Side-chain replacements in a minibinder against an NADH-quinone oxidoreductase

A loop phenylalanine, flanked by a proline and an arginine, marked the site studied here on NADH-quinone oxidoreductase from an Armatimonadota bacterium. Around it lay leucines, exposed backbone groups and several charged side chains.

The target sequence, possibly a single domain of the protein, was: MINEELESAIRQNFPDAVEGSADCRGRLLLTVRADQIVPICRFAKEKLGFDFPDCITGVDTGQHLEVVYTLWSMDRRVELNLKVVVPYDNPVLDSVTCVWQGANWHEREVYDLFGIEFRNHPDLRRILLPEDFEGFPFRKDYTEID

The starting design, a 76-residue minibinder that met the site through its first and third helices, was: GRVLSEPEIRKLIVRAMRKFYRRVMSGDSDTEEDLEALKEEMEEVVKNTPEEYKDKFRRIFDRFFQFAKRYYERFR

Predicted complex (target, then binder):
């Protein structure tokens, strides 16, 4: 019910941006075009009441990289998950820090571990690993050099 | 005992992080036991860390542990 309403609202406002949907144990997951992530997140915050990203995580599937945004609405008491696909050879997305300042450290974690760059992030640098660490250890092709 | 070098400490922390991540992604991380195992591995690394680096690696551990809790909640 609520998930159907959320999906319908996003599809209606971004008809060419939703590439897929899934129900993951009652949690809505929408796959959206990477170049639409900021406008969709802004819509989710301003029109659907998603107050903050509870989590932003990376995935390396072996075919491409992904970023999953778990958004929370305090008023609705529901989560919305957005997934974008990022190619290995150009692993760049627009930062959603312009939508929620709280995305800052989440995006730094993803950069730190997966090497996904977030354009217009105000201070994109390592947060989990030392600044002089080489490579991105959650990539499947990561090899320890030490 | 022998004190670990900074590269050795980084390598062990990364191994612990990768082990946790693979368990979560495979669906094996459905219990608090995996979080406790991660905590124990990282505490052992910090215990063997030279005093001059303990604060640095403690902060890395604490940040990763909060990150790991969020991953666990996502894939629970």
């Amino acid at each position: 019910m609520i998930n159907e309403e959320l999906e319908s609202a996003i599809r209606q406002n971004f008809p060419d941006a939703v590439e897929g949907s899934a129900d993951c144990r009652g949690r809505l997951l929408l796959t959206v075009r990477a170049d639409q992530i900021v406008p969709i997140c802004r819509f989710a915050k301003e029109k659907l009441g998603f107050d903050f990203p509870d989590c932003i995580t990376g995935v390396d599937t072996g075919q491409h990289l992904e970023v999953v945004y778990t958004l929370w609405s305090m008023d609705r008491r529901v989560e919305l998950n957005l997934k974008v696909v990022v190619p290995y050879d150009n692993p760049v997305l627009d930062s959603v820090t312009c939508v929620w300042q709280g995305a800052n450290w989440h995006e730094r974690e993803v950069y730190d571990l997966f090497g996904i760059e977030f354009r217009n992030h105000p201070d994109l640098r390592r947060i989990l690993l030392p600044e002089d660490f080489e490579g991105f250890p959650f990539r499947k092709d990561y090899t320890e050099i030490d | 005992g022998r004190v670990l070098s900074e590269p050795e400490i980084r390598k062990l922390i990364v191994r612990a992080m990768r082990k946790f991540y693979r368990r979560v992604m495979s669906g094996d991380s459905d219990t608090e036991e995996d979080l406790e195992a991660l905590k124990e591995e990282m505490e052992e690394v910090v215990k063997n860390t030279p005093e001059e680096y303990k604060d640095k690696f403690r902060r890395i551990f604490d940040r990763f542990f909060q990150f790991a809790k969020r991953y666990y909640e996502r894939f629970r």

All structures and binding effects described below came from computation rather than measurement. Each variant was made from the best design so far, the incumbent, and compared with it.

It was through K11R, R15K, R18M and R63T that the binder was first modified, and its predicted affinity fell. In helix 1, Lys11 had rested against the target's Glu144, Arg15 had formed a salt bridge with it, and Arg18 had hydrogen-bonded to the target backbone at Pro137 and Arg139. Arg63, in helix 3, had bonded to the backbone of target Ile127. Methionine cannot donate such bonds and threonine has little reach, but the variant had no reliable pose and no single cause could be assigned.

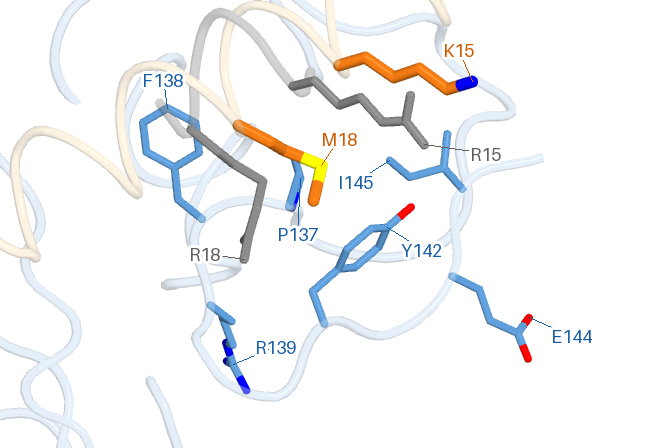
R18M and R15K near target Pro137, Arg139 and Glu144, with old side chains in gray, new ones in orange and target residues in blue. These views use one predicted model apiece and draw its polar contacts as dashes; the text goes by what most predictions agree on, which may be fewer bonds.

Engineered into the incumbent, P7V and R76E loosened predicted binding. The binder's Pro7, in helix 1, had made no lasting contact, while its terminal Arg76 had bonded through its backbone to target Arg25. Glutamate could in principle keep that bond, so the contacts did not explain the loss, and the variant's placement was uncertain.

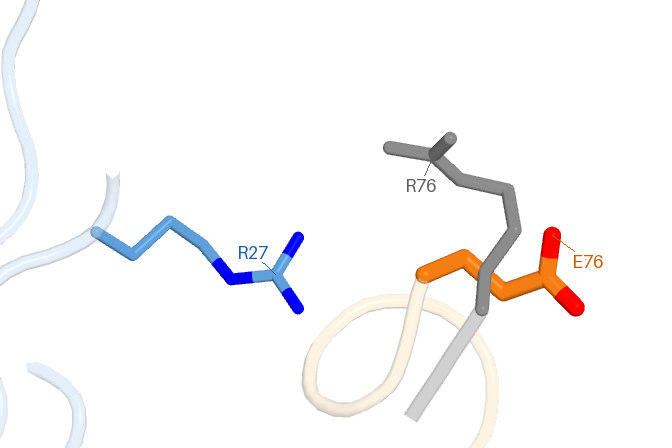
R76E beside target Arg27, with the variant superimposed on the earlier design's pose.

Upon the replacements P7V, R15M, M25Q and R63Y, the complex was predicted to form less readily. Binder Met25 had only grazed target Val59, so the likelier costs were the charge that Arg15 offered to target Glu144 and the bond from Arg63 to the target backbone. No dependable pose emerged to test either inference.

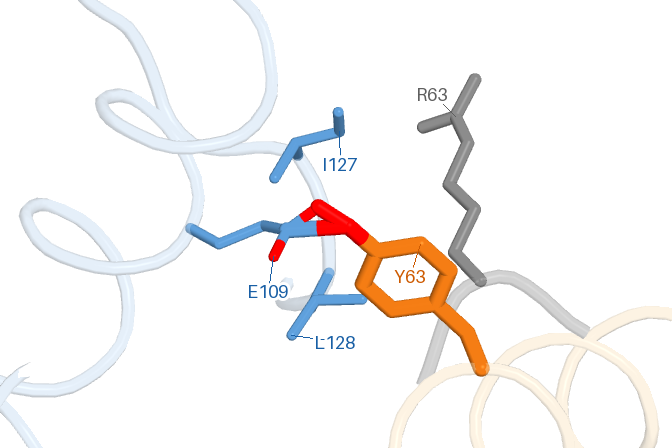
R63Y with target Glu109, Ile127 and Leu128.

Y21K, made alone, was computed to be unfavorable for binding. This helix 1 tyrosine had lain against the target's Phe114 and Phe138 and hydrogen-bonded to the backbone of its Gly58. The lysine variant could not be placed with confidence, suggesting that the interface, as it then stood, relied on the ring or its hydroxyl.

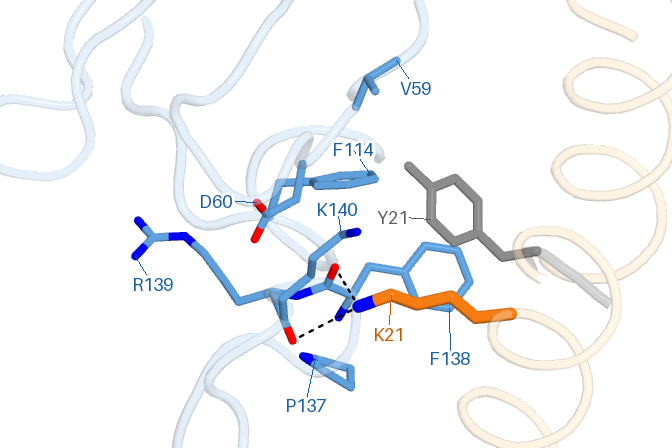
Y21K among target Phe114, Phe138 and Lys140.

A set spanning both contact helices, R15Q, M17I, R18T and R74F, weakened modelled binding. Besides removing the helix 1 arginines at 15 and 18, it altered Met17, which had touched target Leu129 and Phe138, and Arg74, which had hydrogen-bonded to Thr57 and Thr70 on the target's strands. Phenylalanine offers those hydroxyls no comparable partner, although without a settled pose its share of the loss was unknown.

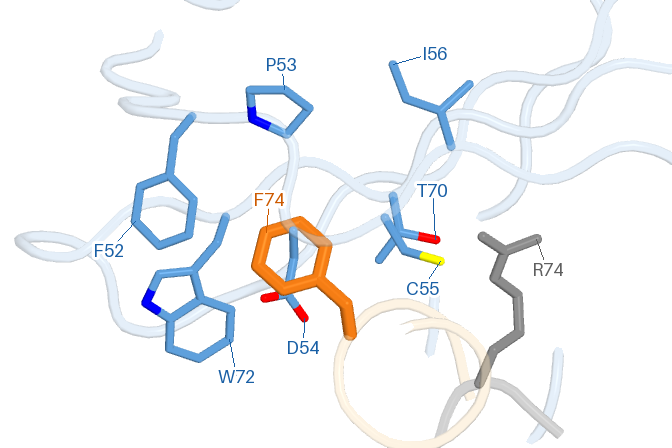
R74F, overlaid on the earlier design's pose, near target Asp54, Cys55 and Thr70.

The prediction for R15E alone was that it weakened binding. It put a negative charge where the binder's arginine had paired with target Glu144. Although no trustworthy pose was obtained, the exchange of attraction for repulsion was a plausible cause.

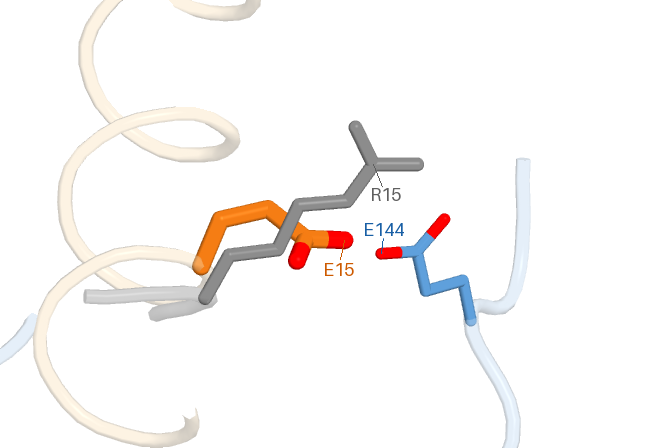
R15E and target Glu144.

With M17I and R63K the binder was modified conservatively, and its predicted affinity fell. Isoleucine branches near the backbone and might fit target Leu129 and Phe138 less well than flexible methionine, while lysine lacks the guanidinium group that arginine had presented to target Ile127. The variant's binding geometry was unresolved, and the starting design remained the incumbent.

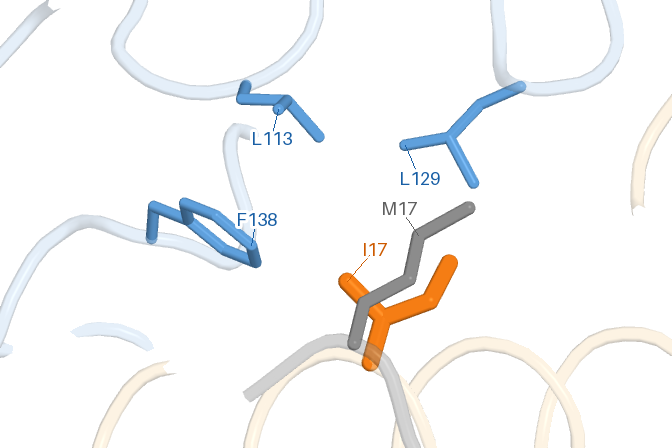
M17I with target Leu113, Leu129 and Phe138.

Built into helix 3 of the incumbent, I60K and R63M tightened predicted binding, and both were carried forward. Binder Ile60 had leaned on target Pro130, whereas Lys60 hydrogen-bonded to the backbone of target Ile127, taking over the role of the binder's Arg63. Met63 kept the packing against that isoleucine. Elsewhere, binder Lys11 gained a salt bridge to target Asp146 and binder Phe67 reached target Phe138, though the bond to target Arg139 was lost. Position 63 could apparently do without arginine when a neighbor supplied the backbone bond, but neither replacement was tested alone.

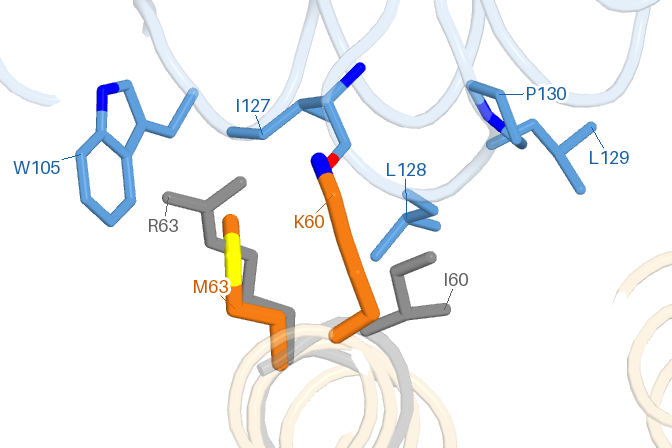
I60K and R63M beside target Trp105 and the loop from Ile127 to Pro130.

Upon V14M and R76E, the modelled complex formed far less readily. Binder Val14 had fitted against target Phe133 and Pro137, where a longer side chain might not find room, while binder Arg76 had only brushed target Arg25 and Arg27. No reliable pose was found, and since R76E had also appeared in an earlier losing variant, crowding at position 14 could not take sole blame.

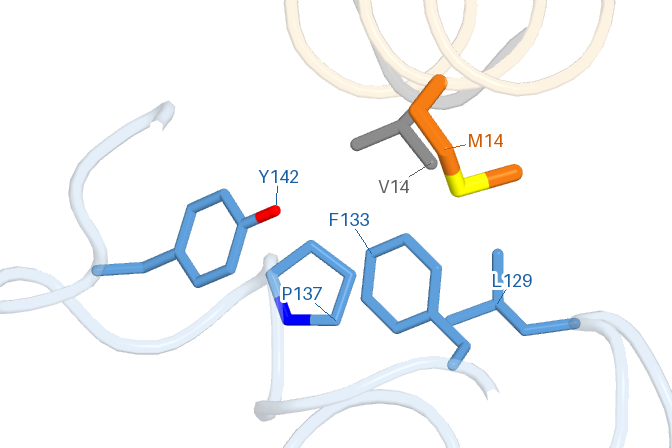
V14M, laid onto the earlier design's pose, among target Leu129, Phe133, Pro137 and Tyr142.

The combination R18M, M63L, R74E and R76E was computed to be strongly unfavorable. It removed binder Arg18, which had bonded to the backbone of target Pro137 and lain against target Tyr142, and put a carboxylate where binder Arg74 had touched target Val68. The marked shift toward negative charge may also have suited the site's acidic residues poorly, but the variant could not be positioned reliably.

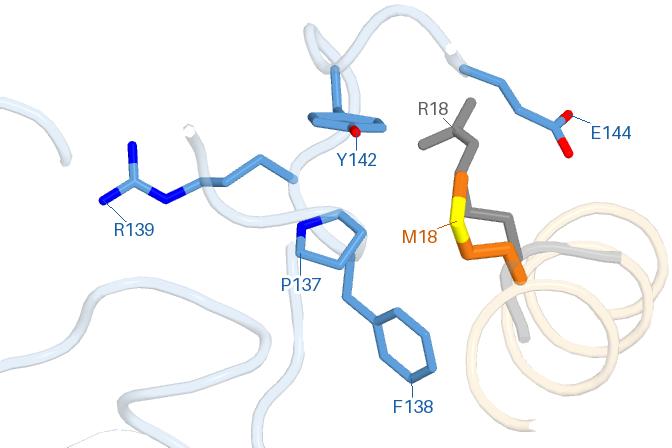
R18M with target Pro137, Phe138, Tyr142 and Glu144.

A single replacement in helix 1, R10Y, greatly strengthened predicted binding and was retained. The arginine had touched target Pro130 and formed a salt bridge with target Asp132. Tyrosine gave up the bridge and covered the target's Leu129 as well as Pro130, suggesting that this nonpolar stretch of loop rewarded a broad ring more than an ion pair. Nearby, binder Val14 reached target Leu129 and binder Lys60 bonded to the backbone of target Leu128, although some packing was lost elsewhere.

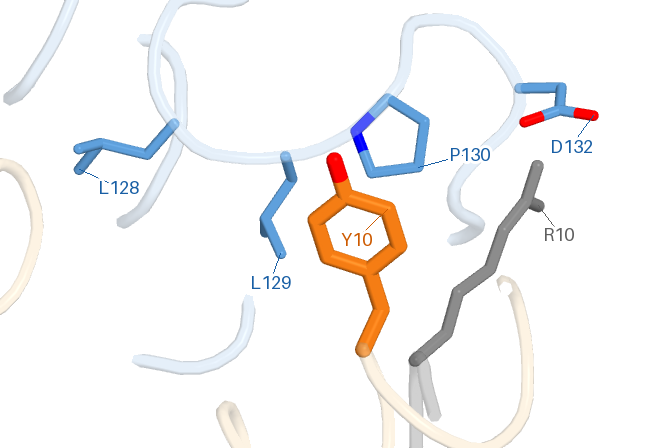
R10Y beside target Leu129, Pro130 and Asp132.

The prediction for M25V with R74M was that binding stayed about the same, and neither was kept. Valine lost the binder's faint contact with target Val59. Met74 preserved the arginine's packing on target Val68 and extended it to the target's Cys55 and Thr57. These strands therefore seemed to accept a long nonpolar side chain, with no net benefit in this pairing.

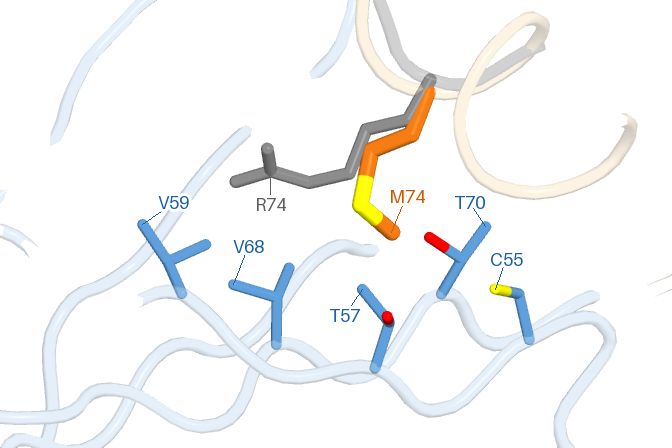
R74M over target Cys55, Thr57 and Val68.

It was through Y21K and E73R that the incumbent was next modified, and its predicted affinity rose, so both were adopted. Binder Lys21 still lay against target Phe138 but lacked the tyrosine's contacts with the target's Phe114 and Asp60 backbone. Position 73, in helix 3, merely shifted from grazing target Arg27 to grazing target Asp54. The binder's Tyr10, Val14 and Arg18 gained packing on target Phe133, Tyr142 and Glu144, respectively, while its Arg15 and Tyr71 lost contacts. Because Y21K alone had been unfavorable in the starting design, its effect probably depended on the intervening replacements, or else E73R outweighed it.

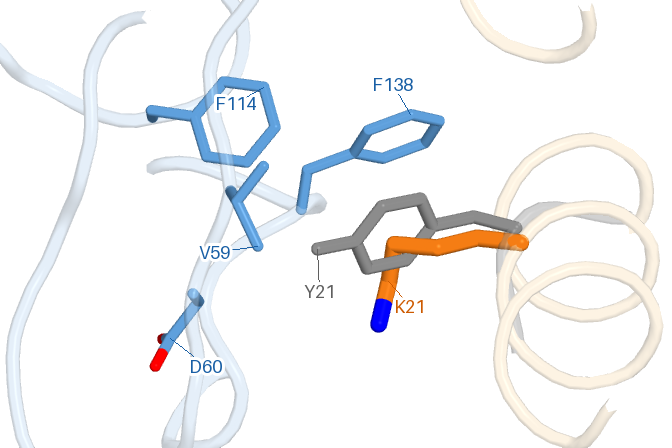
Y21K with target Val59, Asp60, Phe114 and Phe138.

Introduced into the new incumbent, Y10N and F64W loosened predicted binding severely. Binder Tyr10 had spanned target Leu129, Pro130 and Phe133, whereas asparagine reached only the proline. In helix 3, Trp64 kept the phenylalanine's contacts with target Leu128 and Leu129 and added target Leu113. Loss of the ring at position 10 was the likelier cause, given the earlier effect of R10Y, although strain from the bulkier tryptophan could not be excluded.

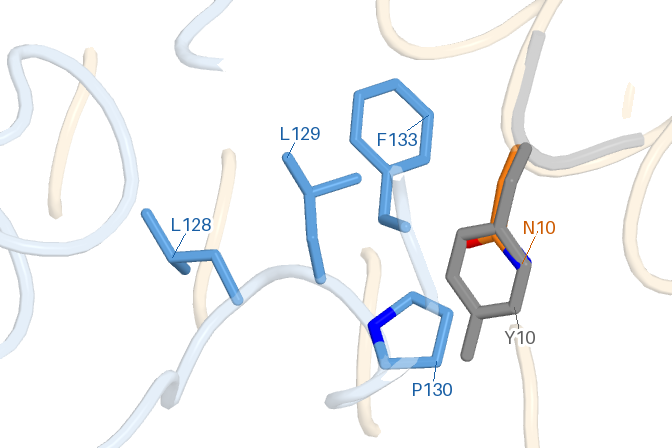
Y10N near target Leu129, Pro130 and Phe133.

Upon M25E, N48R, R70G and R76Q, the complex was predicted to form more readily, and all four were carried forward. Binder Glu25 made a salt bridge with target Lys140, perhaps offsetting the like charge of binder Lys21, now close by. Gly70 surrendered the arginine's bridge to target Glu109 and its packing on target Cys55 and His106. The binder's Gln76 only skimmed target Arg25, and its Arg48, in helix 2, made no stable contact. Binder Met63 also reached target Trp105, and binder Met17 traded target Phe138 for Leu128. The new ion pair was a plausible contributor, but its effect was not isolated.

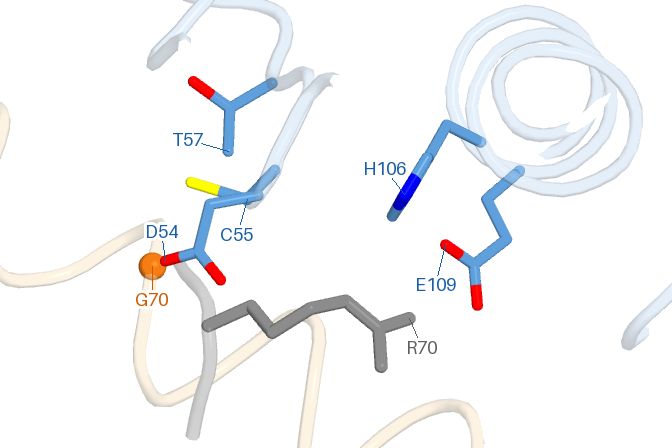
R70G with target Cys55, Thr57, His106 and Glu109.

E33A had no appreciable effect on computed binding and was not kept. Neither glutamate nor alanine at this helix 2 position made steady contact with the target, consistent with a position outside the interface.

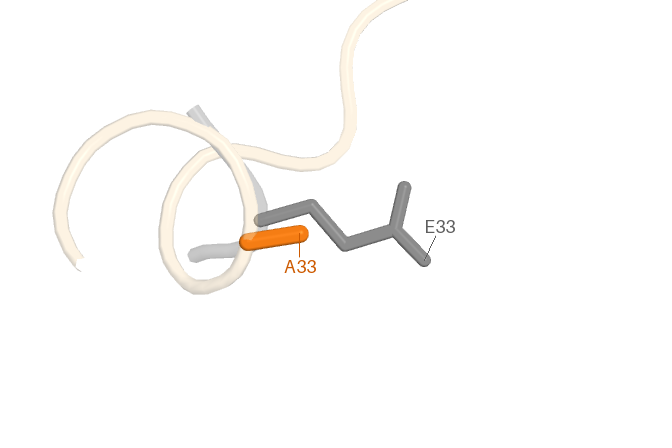
E33A in the binder, with no target residue near enough to be drawn.

The best design overall thus carried R10Y, Y21K, M25E, N48R, I60K, R63M, R70G, E73R and R76Q. It was predicted to bind far better than the starting design, with a confidently modelled interface.

Its sequence was: GRVLSEPEIYKLIVRAMRKFKRRVESGDSDTEEDLEALKEEMEEVVKRTPEEYKDKFRRKFDMFFQFAKGYYRRFQ

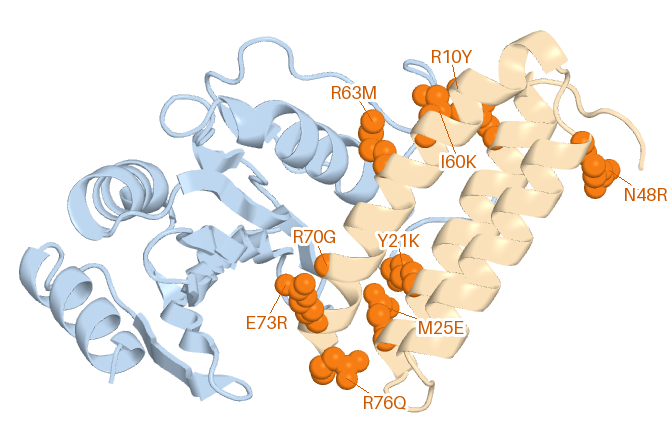
The whole final complex, with the target in pale blue, the binder in pale orange and side chains that differ from the start as orange spheres.

Taken together, the predictions favored nonpolar cover for the target loop from Ile127 to Phe138, with long polar side chains reaching its backbone. The clearest preference was for tyrosine at binder position 10, against target Leu129 and Pro130. The binder's Val14, Met17, Met63, Phe64, Phe67 and Tyr71 completed the hydrophobic face, although the last two were never varied, and its Arg18 and Lys60 donated the hydrogen bonds to the loop backbone.

At the margins, the preferred model paired binder Arg15 with target Asp146, binder Glu25 with target Lys140, and binder Arg73 with target Glu79, while binder Arg74 bonded to the target's Thr57 and Thr70. Methionine also appeared tolerable at 74, and lysine at 21 only in a suitable background. The predictions disfavored an acid at position 15 and, on the weaker evidence of combined replacements, a small polar residue at 10, a longer one at 14, isoleucine at 17, loss of arginine at 18 and glutamate at 76.